# Editing a nanobody against a phage tail tip lysozyme

## The starting design

The starting design was a 112-residue nanobody (VHH) directed at a phage tail tip lysozyme, given here as a sequence that may represent one domain. Structures and outcomes alike came from prediction rather than experiment. Numbering runs sequentially along each chain, not by an antibody scheme.

Target: MRTIANGYSKAAAAGILGNVQGEVGPSMNPDTEQIGGPAYGWVQWDGSAYPLVGAPTWNGREYVQRLIAAAGIKQDYRTSLAQAQLINWCMFNGQWLGQVSPLTVDEFKVVSSPKTAAYAFELNFERPAAAHPERQTYAQVWYD

Starting nanobody: EVQLVESGGGLVQAGGSLRLSCVASGIILDYDIFAWYRQPPGNERDWVATIFRSNKFYADSVKGRFTVSRDNAKNTLYLQMNSLEPEDTATYYCWDSNYNIWGQGTLVTVSS

Structure prediction before any mutation:
């Protein structure tokens, strides 16, 4: 599956896609800006807190472009192909907090439950202010 | 070389049906997320439906009336539109997420 990064289990990929659906809605459009806020893209990257590279204020689209450059990704940053690769790069370059199990990226990549994957990705990678349990349901639909 | 071409638009009376086609070139359908959008006259482009393999999602305004599908042998996506209303009048676009490309659009006009 091209939208699944190399080495991720079906459940891990479904967990990521469940969170993407939560962030951008059922359209799954990676070229999505946050209305009234700084976030951009499939996982609504926001460089205003704990950026992985030099971060522009209130410009998530530019932050993603800088991340793409740092990761050496050659595809158009507005595509799901580029952003799936970027998620993987971010996981190995400081985005994975390890606050909930699975605690490491390597453990996440082999997770067997799409609901566990959705929960872990939300808390370890996305770092939301509030929990979004519906993303676990979305992940189960993508898994099936 | 990657291209999407829509067809099947036209004039139809309210309550009628129409099927739109989107022929994909240089794209393997199983690997990409595809969507249909529509742009009503004088308005912004609105999301209609998304398809990836067996996963299908619909905007609330079309749920139950529209069905997205695909035929891998013809490398073609379809939008079956039933119970059409004048508010469905728009130019309909096919879109691919992996390449962020759009077709040229096909006009659907629903008359009362």
């Amino acid at each position: 599956m091209r939208t699944i990064a190399n080495g991720y289990s079906k459940a891990a990929a479904a967990g990521i896609l469940g969170n993407v659906q939560g962030e951008v809605g059922p359209s799954m459009n990676p070229d999505t800006e946050q209305i009234g806020g700084p976030a951009y893209g499939w996982v609504q990257w926001d460089g205003s807190a704990y950026p992985l590279v030099g971060a522009p204020t209130w410009n998530g689209r530019e932050y993603v472009q800088r991340l793409i450059a740092a990761a050496g990704i050659k595809q158009d940053y507005r595509t799901s192909l580029a952003q799936a690769q970027l998620i993987n790069w971010c996981m190995f370059n400081g985005q994975w907090l390890g606050q909930v199990s699975p605690l490491t990226v390597d453990e996440f990549k082999v997770v067997s439950s799409p609901k566990t994957a959705a929960y872990a990705f939300e808390l370890n990678f996305e770092r939301p202010a509030a929990a979004h349990p519906e993303r676990q349901t979305y992940a189960q639909v993508w898994y099936d | 070389e990657v291209q999407l071409v829509e067809s099947g638009g036209g004039l139809v009376q309210a309550g009628g049906s129409l099927r739109l086609s989107c022929v994909a070139s240089g794209i393997i359908l199983d690997y990409d997320i595809f969507a249909w959008y529509r742009q009503p006259p004088g308005n912004e482009r609105d999301w209609v439906a998304t398809i990836f393999r067996s996963n299908k999602f619909y905007a609330d305004s079309v749920k139950g009336r529209f069905t997205v599908s695909r035929d891998n042998a013809k490398n073609t996506l379809y939008l079956q539109m039933n119970s059409l209303e004048p508010e469905d009048t728009a130019t309909y676009y096919c879109w691919d997420s992996n390449y962020n490309i759009w077709g040229q659009g096909t006009l659907v006009t629903v008359s009362s």

The nanobody's framework residues Y37 and W47, with I33, T50 and W95, lay along the target's P26–P30 loop. In CDR2, F52, N55 and F57 gathered around target W142. In CDR3, S97 and N98 hydrogen-bonded to target S80, while Y31 in CDR1 rested against target R2.

## Round 1: R53->E

Binder R53, in CDR2, only grazed target M1. Replacing it with glutamate was predicted to be beneficial, and the edit was kept. E53 packed against M1 and hydrogen-bonded to the backbone of target R2. Elsewhere, binder F52 gained target L17, while I33 lost target M28 and F57 lost target Q21. An acidic side chain probably suited the positively charged N-terminal region better than arginine did.

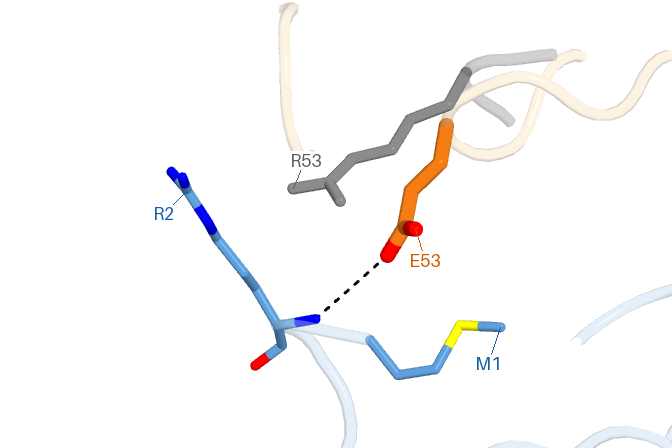
R53->E beside target M1 and R2, with the old side chain gray, the new one orange and target residues blue. These views use one predicted model apiece and draw its polar contacts as dashes; the text counts only contacts that most of the models share.

## Round 2: F57->L

Binder F57, also in CDR2, packed against target P26 and W142. The change to leucine was predicted to be neutral and was not retained. L57 reached the same partners, suggesting that this nonpolar patch did not require an aromatic ring.

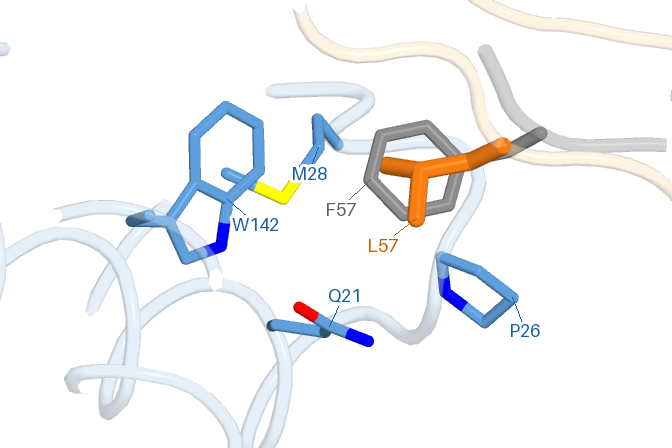
F57->L with target Q21, P26, M28 and W142.

## Round 3: F57->Y

The same phenylalanine, lying against P26 and W142, next became tyrosine. This variant ranked lower than the best design so far and was dropped. Y57 held both contacts and added target Q21, so lost packing did not explain the result. Its hydroxyl may have been costly to bury without a hydrogen-bond partner.

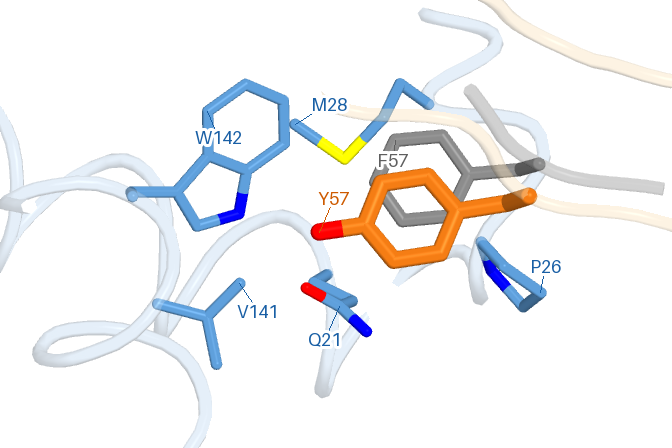
F57->Y with target Q21, P26, M28, V141 and W142.

## Round 4: F52->A and F57->L

Binder F52 touched target T3, L17, M28, W42 and W142, and F57 touched P26 and W142. Changing them to alanine and leucine together was predicted to be helpful, and both edits were carried forward. A52 retained only W142, while L57 packed against Q21 and P26. Because F57->L alone had been neutral, the gain probably came from F52->A or from the pairing. The large ring may have crowded the interface despite its extensive contacts.

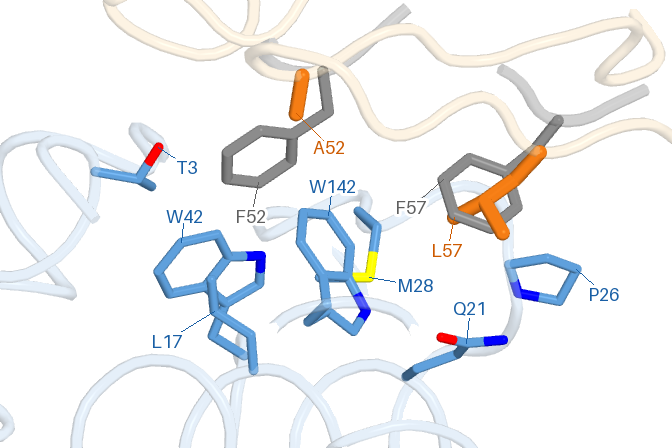
F52->A and F57->L with target T3, L17, Q21, P26, M28, W42 and W142.

## Round 5: I33->S

Binder I33, in CDR1, now packed against target T3 and W42. Serine here was predicted to be strongly deleterious, so isoleucine stayed. S33 made no consistent contact with the target. A short polar side chain apparently could not replace the branched hydrocarbon against the tryptophan.

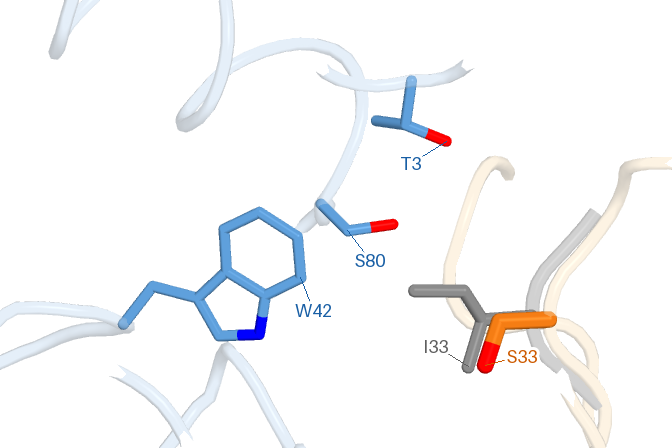
I33->S with target T3, W42 and S80.

## Round 6: L57->F and N98->S

Binder L57 lay against target Q21 and P26, while N98, in CDR3, hydrogen-bonded to target S80 and packed against L81. Restoring phenylalanine at 57 and placing serine at 98 left the ranking essentially unchanged, and neither edit was adopted. F57 added W142; S98 bonded to S80 through the backbone but lost L81. Both edits may have been harmless, or their effects may have cancelled.

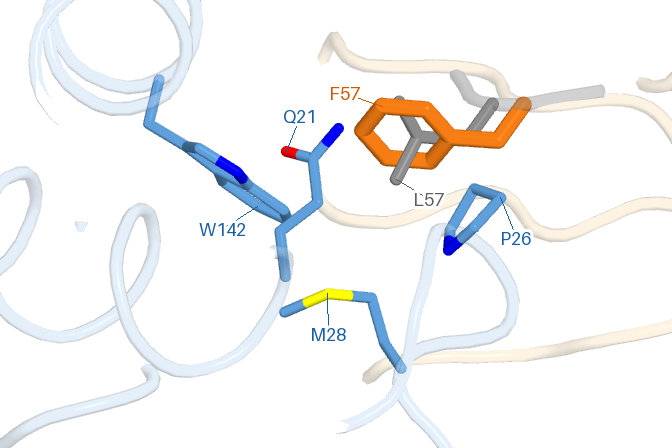
L57->F, one of the paired edits, with target Q21, P26, M28 and W142.

## Round 7: N100->K

Binder N100, in CDR3, sat at the fringe of target D76, R78 and T79. The lysine variant scored far below the best design so far and was discarded. K100 formed a salt bridge with target D31 and packed against R78, and binder N98 gained a hydrogen bond to the backbone of target L81. These contacts did not account for the drop, although repulsion from R78 or an altered loop shape could have contributed.

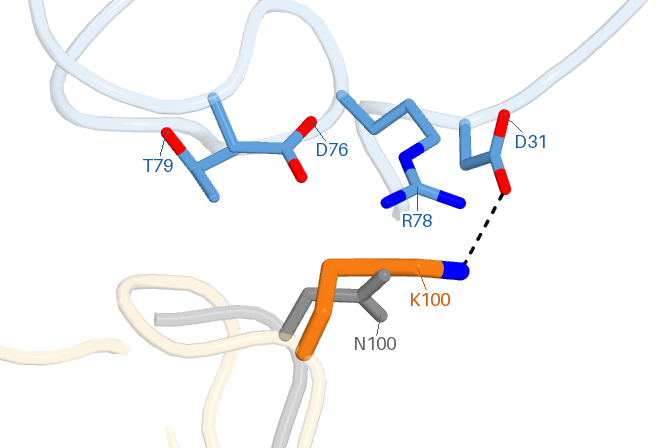
N100->K with target D31, D76, R78 and T79.

## Round 8: N98->D

Binder N98, which engaged target S80 and L81, was changed on its own to aspartate. The edit was predicted to be harmless but offered no advantage and was set aside. D98 preserved those contacts and added a backbone hydrogen bond with target T79. Its similar size and ability to accept hydrogen bonds probably let it stand in for asparagine.

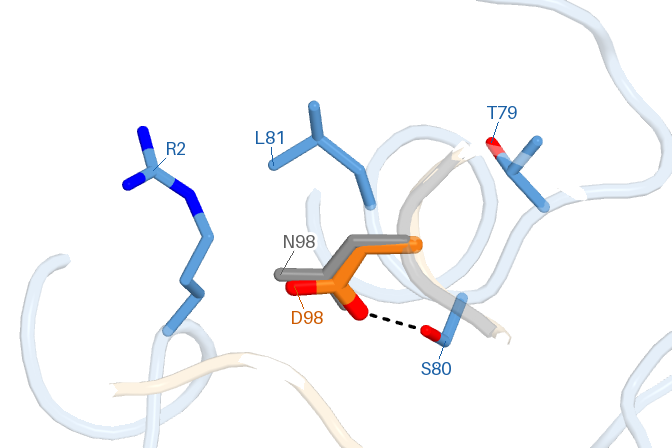
N98->D with target R2, T79, S80 and L81.

## Round 9: L57->D

Aspartate replaced binder L57, which packed against target Q21 and P26. The design ranked lower, and leucine remained. D57 kept only P26, though binder Y31 picked up target T3. Together with the tyrosine result, this suggested that polar groups fitted poorly where leucine and phenylalanine were both accepted.

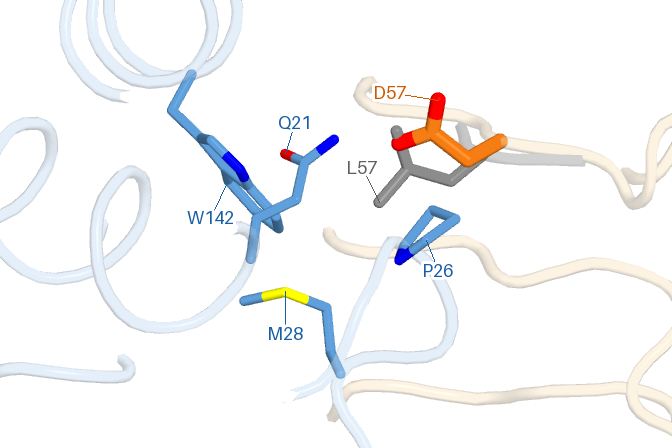
L57->D with target Q21, P26, M28 and W142.

## Round 10: N55->W

Binder N55, in CDR2, rested against target W142. Tryptophan at this position was predicted to be harmful and was not kept. W55 packed against M1 and W142 and hydrogen-bonded to the backbone of target V141, while binder L57 also reached W142. The added contacts left the decline unexplained, though the bulky ring may have strained the CDR2 turn.

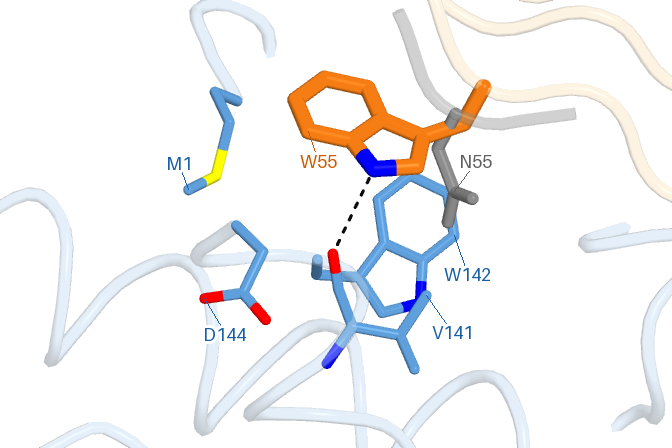
N55->W with target M1, V141, W142 and D144.

## Round 11: Y99->R

Binder Y99, in CDR3, only brushed target T79. With arginine in its place, the design scored about level with the best design so far, which stood. R99 was equally peripheral, although binder N98 gained a hydrogen bond to target T3. The position was probably exposed enough to tolerate a charge.

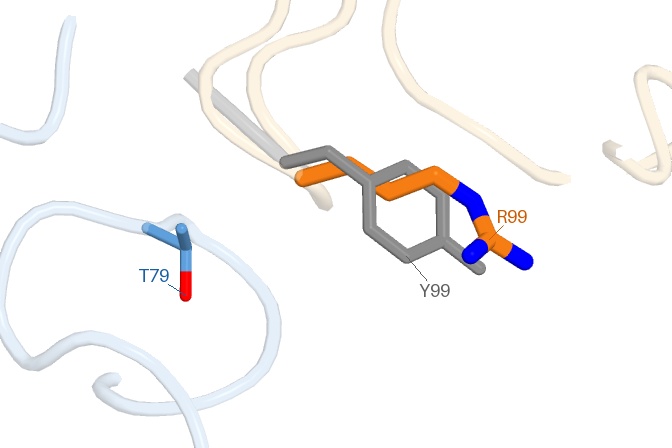
Y99->R near target T79.

## Round 12: F34->L

Binder F34, in CDR1, had no persistent contact with the target. The leucine variant ranked higher and became the best design so far. L34 likewise stayed clear of the target, but binder Y99 now packed against target L81. This position usually points into a nanobody's core, so the smaller side chain may have acted indirectly by letting the loops settle differently.

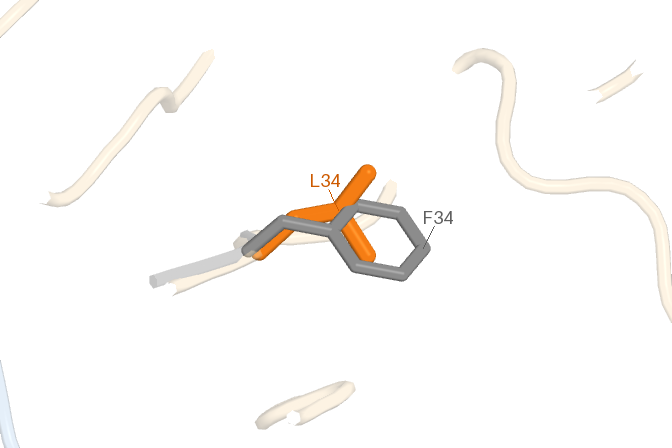
F34->L, with no target residue close enough to be drawn.

## Round 13: T50->W

Binder T50, in CDR2, hydrogen-bonded to the backbone of target S27. Substituting tryptophan was predicted to be severely harmful, and threonine was retained. The variant could not be placed reliably on the target, so its contacts were unknown. The edit removed the bonding hydroxyl and probably added more bulk than the space beside the target loop allowed.

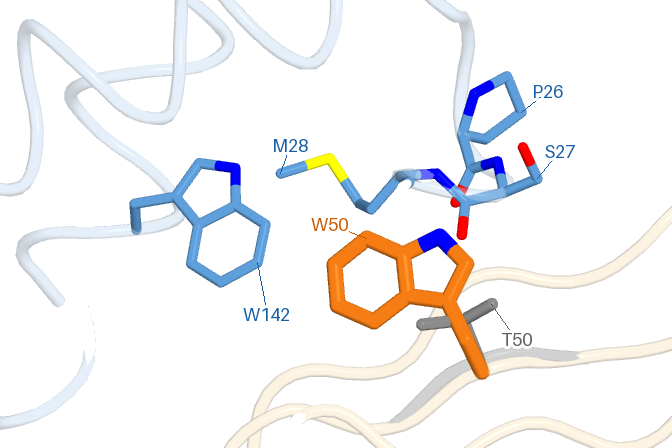
T50->W laid onto the earlier design's pose, with target P26, S27, M28 and W142.

## Round 14: N55->D

Binder N55, still against target W142, was changed to aspartate. This design ranked much lower and was abandoned. D55 kept the W142 contact, but binder E53 lost its hydrogen bonds to target T3. A second negative charge so near E53 may have displaced it. Since tryptophan had also fared worse, the position seemed to favor a compact, uncharged residue.

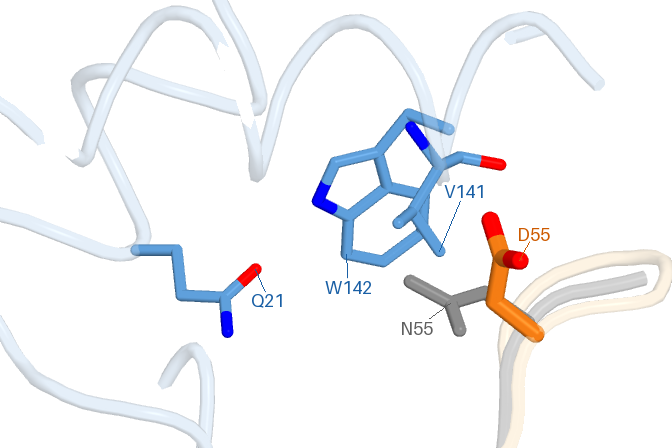
N55->D with target Q21, V141 and W142.

## Round 15: Y99->W

Binder Y99, now packed against target L81, was exchanged for tryptophan. The predicted effect was neutral, and tyrosine stayed. W99 made the same contact, so the larger ring apparently found nothing more to engage.

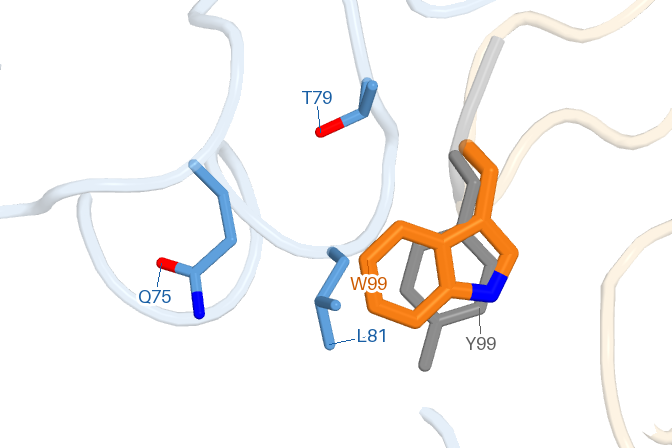
Y99->W with target Q75, T79 and L81.

## The final design

The best design overall came from round 12 and carried F34->L, F52->A, R53->E and F57->L. It ranked far above the starting design, and its interface was predicted with confidence.

Final nanobody: EVQLVESGGGLVQAGGSLRLSCVASGIILDYDILAWYRQPPGNERDWVATIAESNKLYADSVKGRFTVSRDNAKNTLYLQMNSLEPEDTATYYCWDSNYNIWGQGTLVTVSS

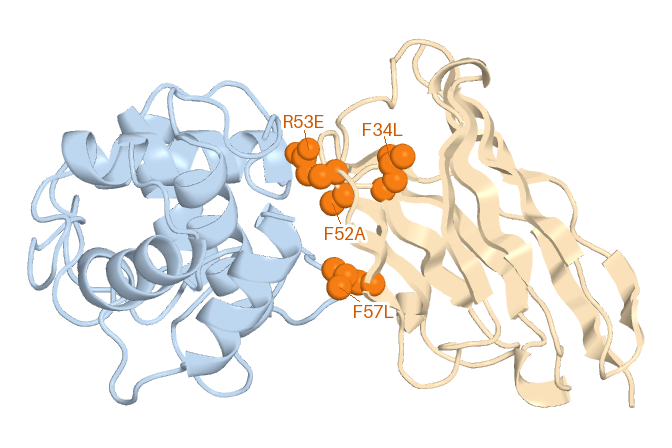
The final complex, with the target pale blue, the binder pale orange and side chains that differ from the start as orange spheres.

## What the target wants from a binder

The predictions favored a branched hydrophobic residue at binder position 33 against target T3 and W42, and a small hydrogen-bonding residue at 50 beside target S27. In CDR2 they also favored glutamate at 53 for target M1–T3, asparagine at 55 against W142, and leucine or phenylalanine at 57 against P26. Alanine at 52, tested only alongside L57, was preferred to phenylalanine, as was leucine at 34, away from the interface.

Binder Y37, W47 and W95 held the target's P26–P30 loop, Y31 met R2, and S97 bonded to S80, but none was varied. Position 98 accepted asparagine or aspartate beside target S80, and 99 tolerated arginine or tryptophan.

The predictions disfavored serine at 33, tryptophan at 50 or 55, aspartate at 55 or 57, tyrosine at 57 and lysine at 100. Extra contacts alone were a poor guide, since several variants gained them and still ranked lower.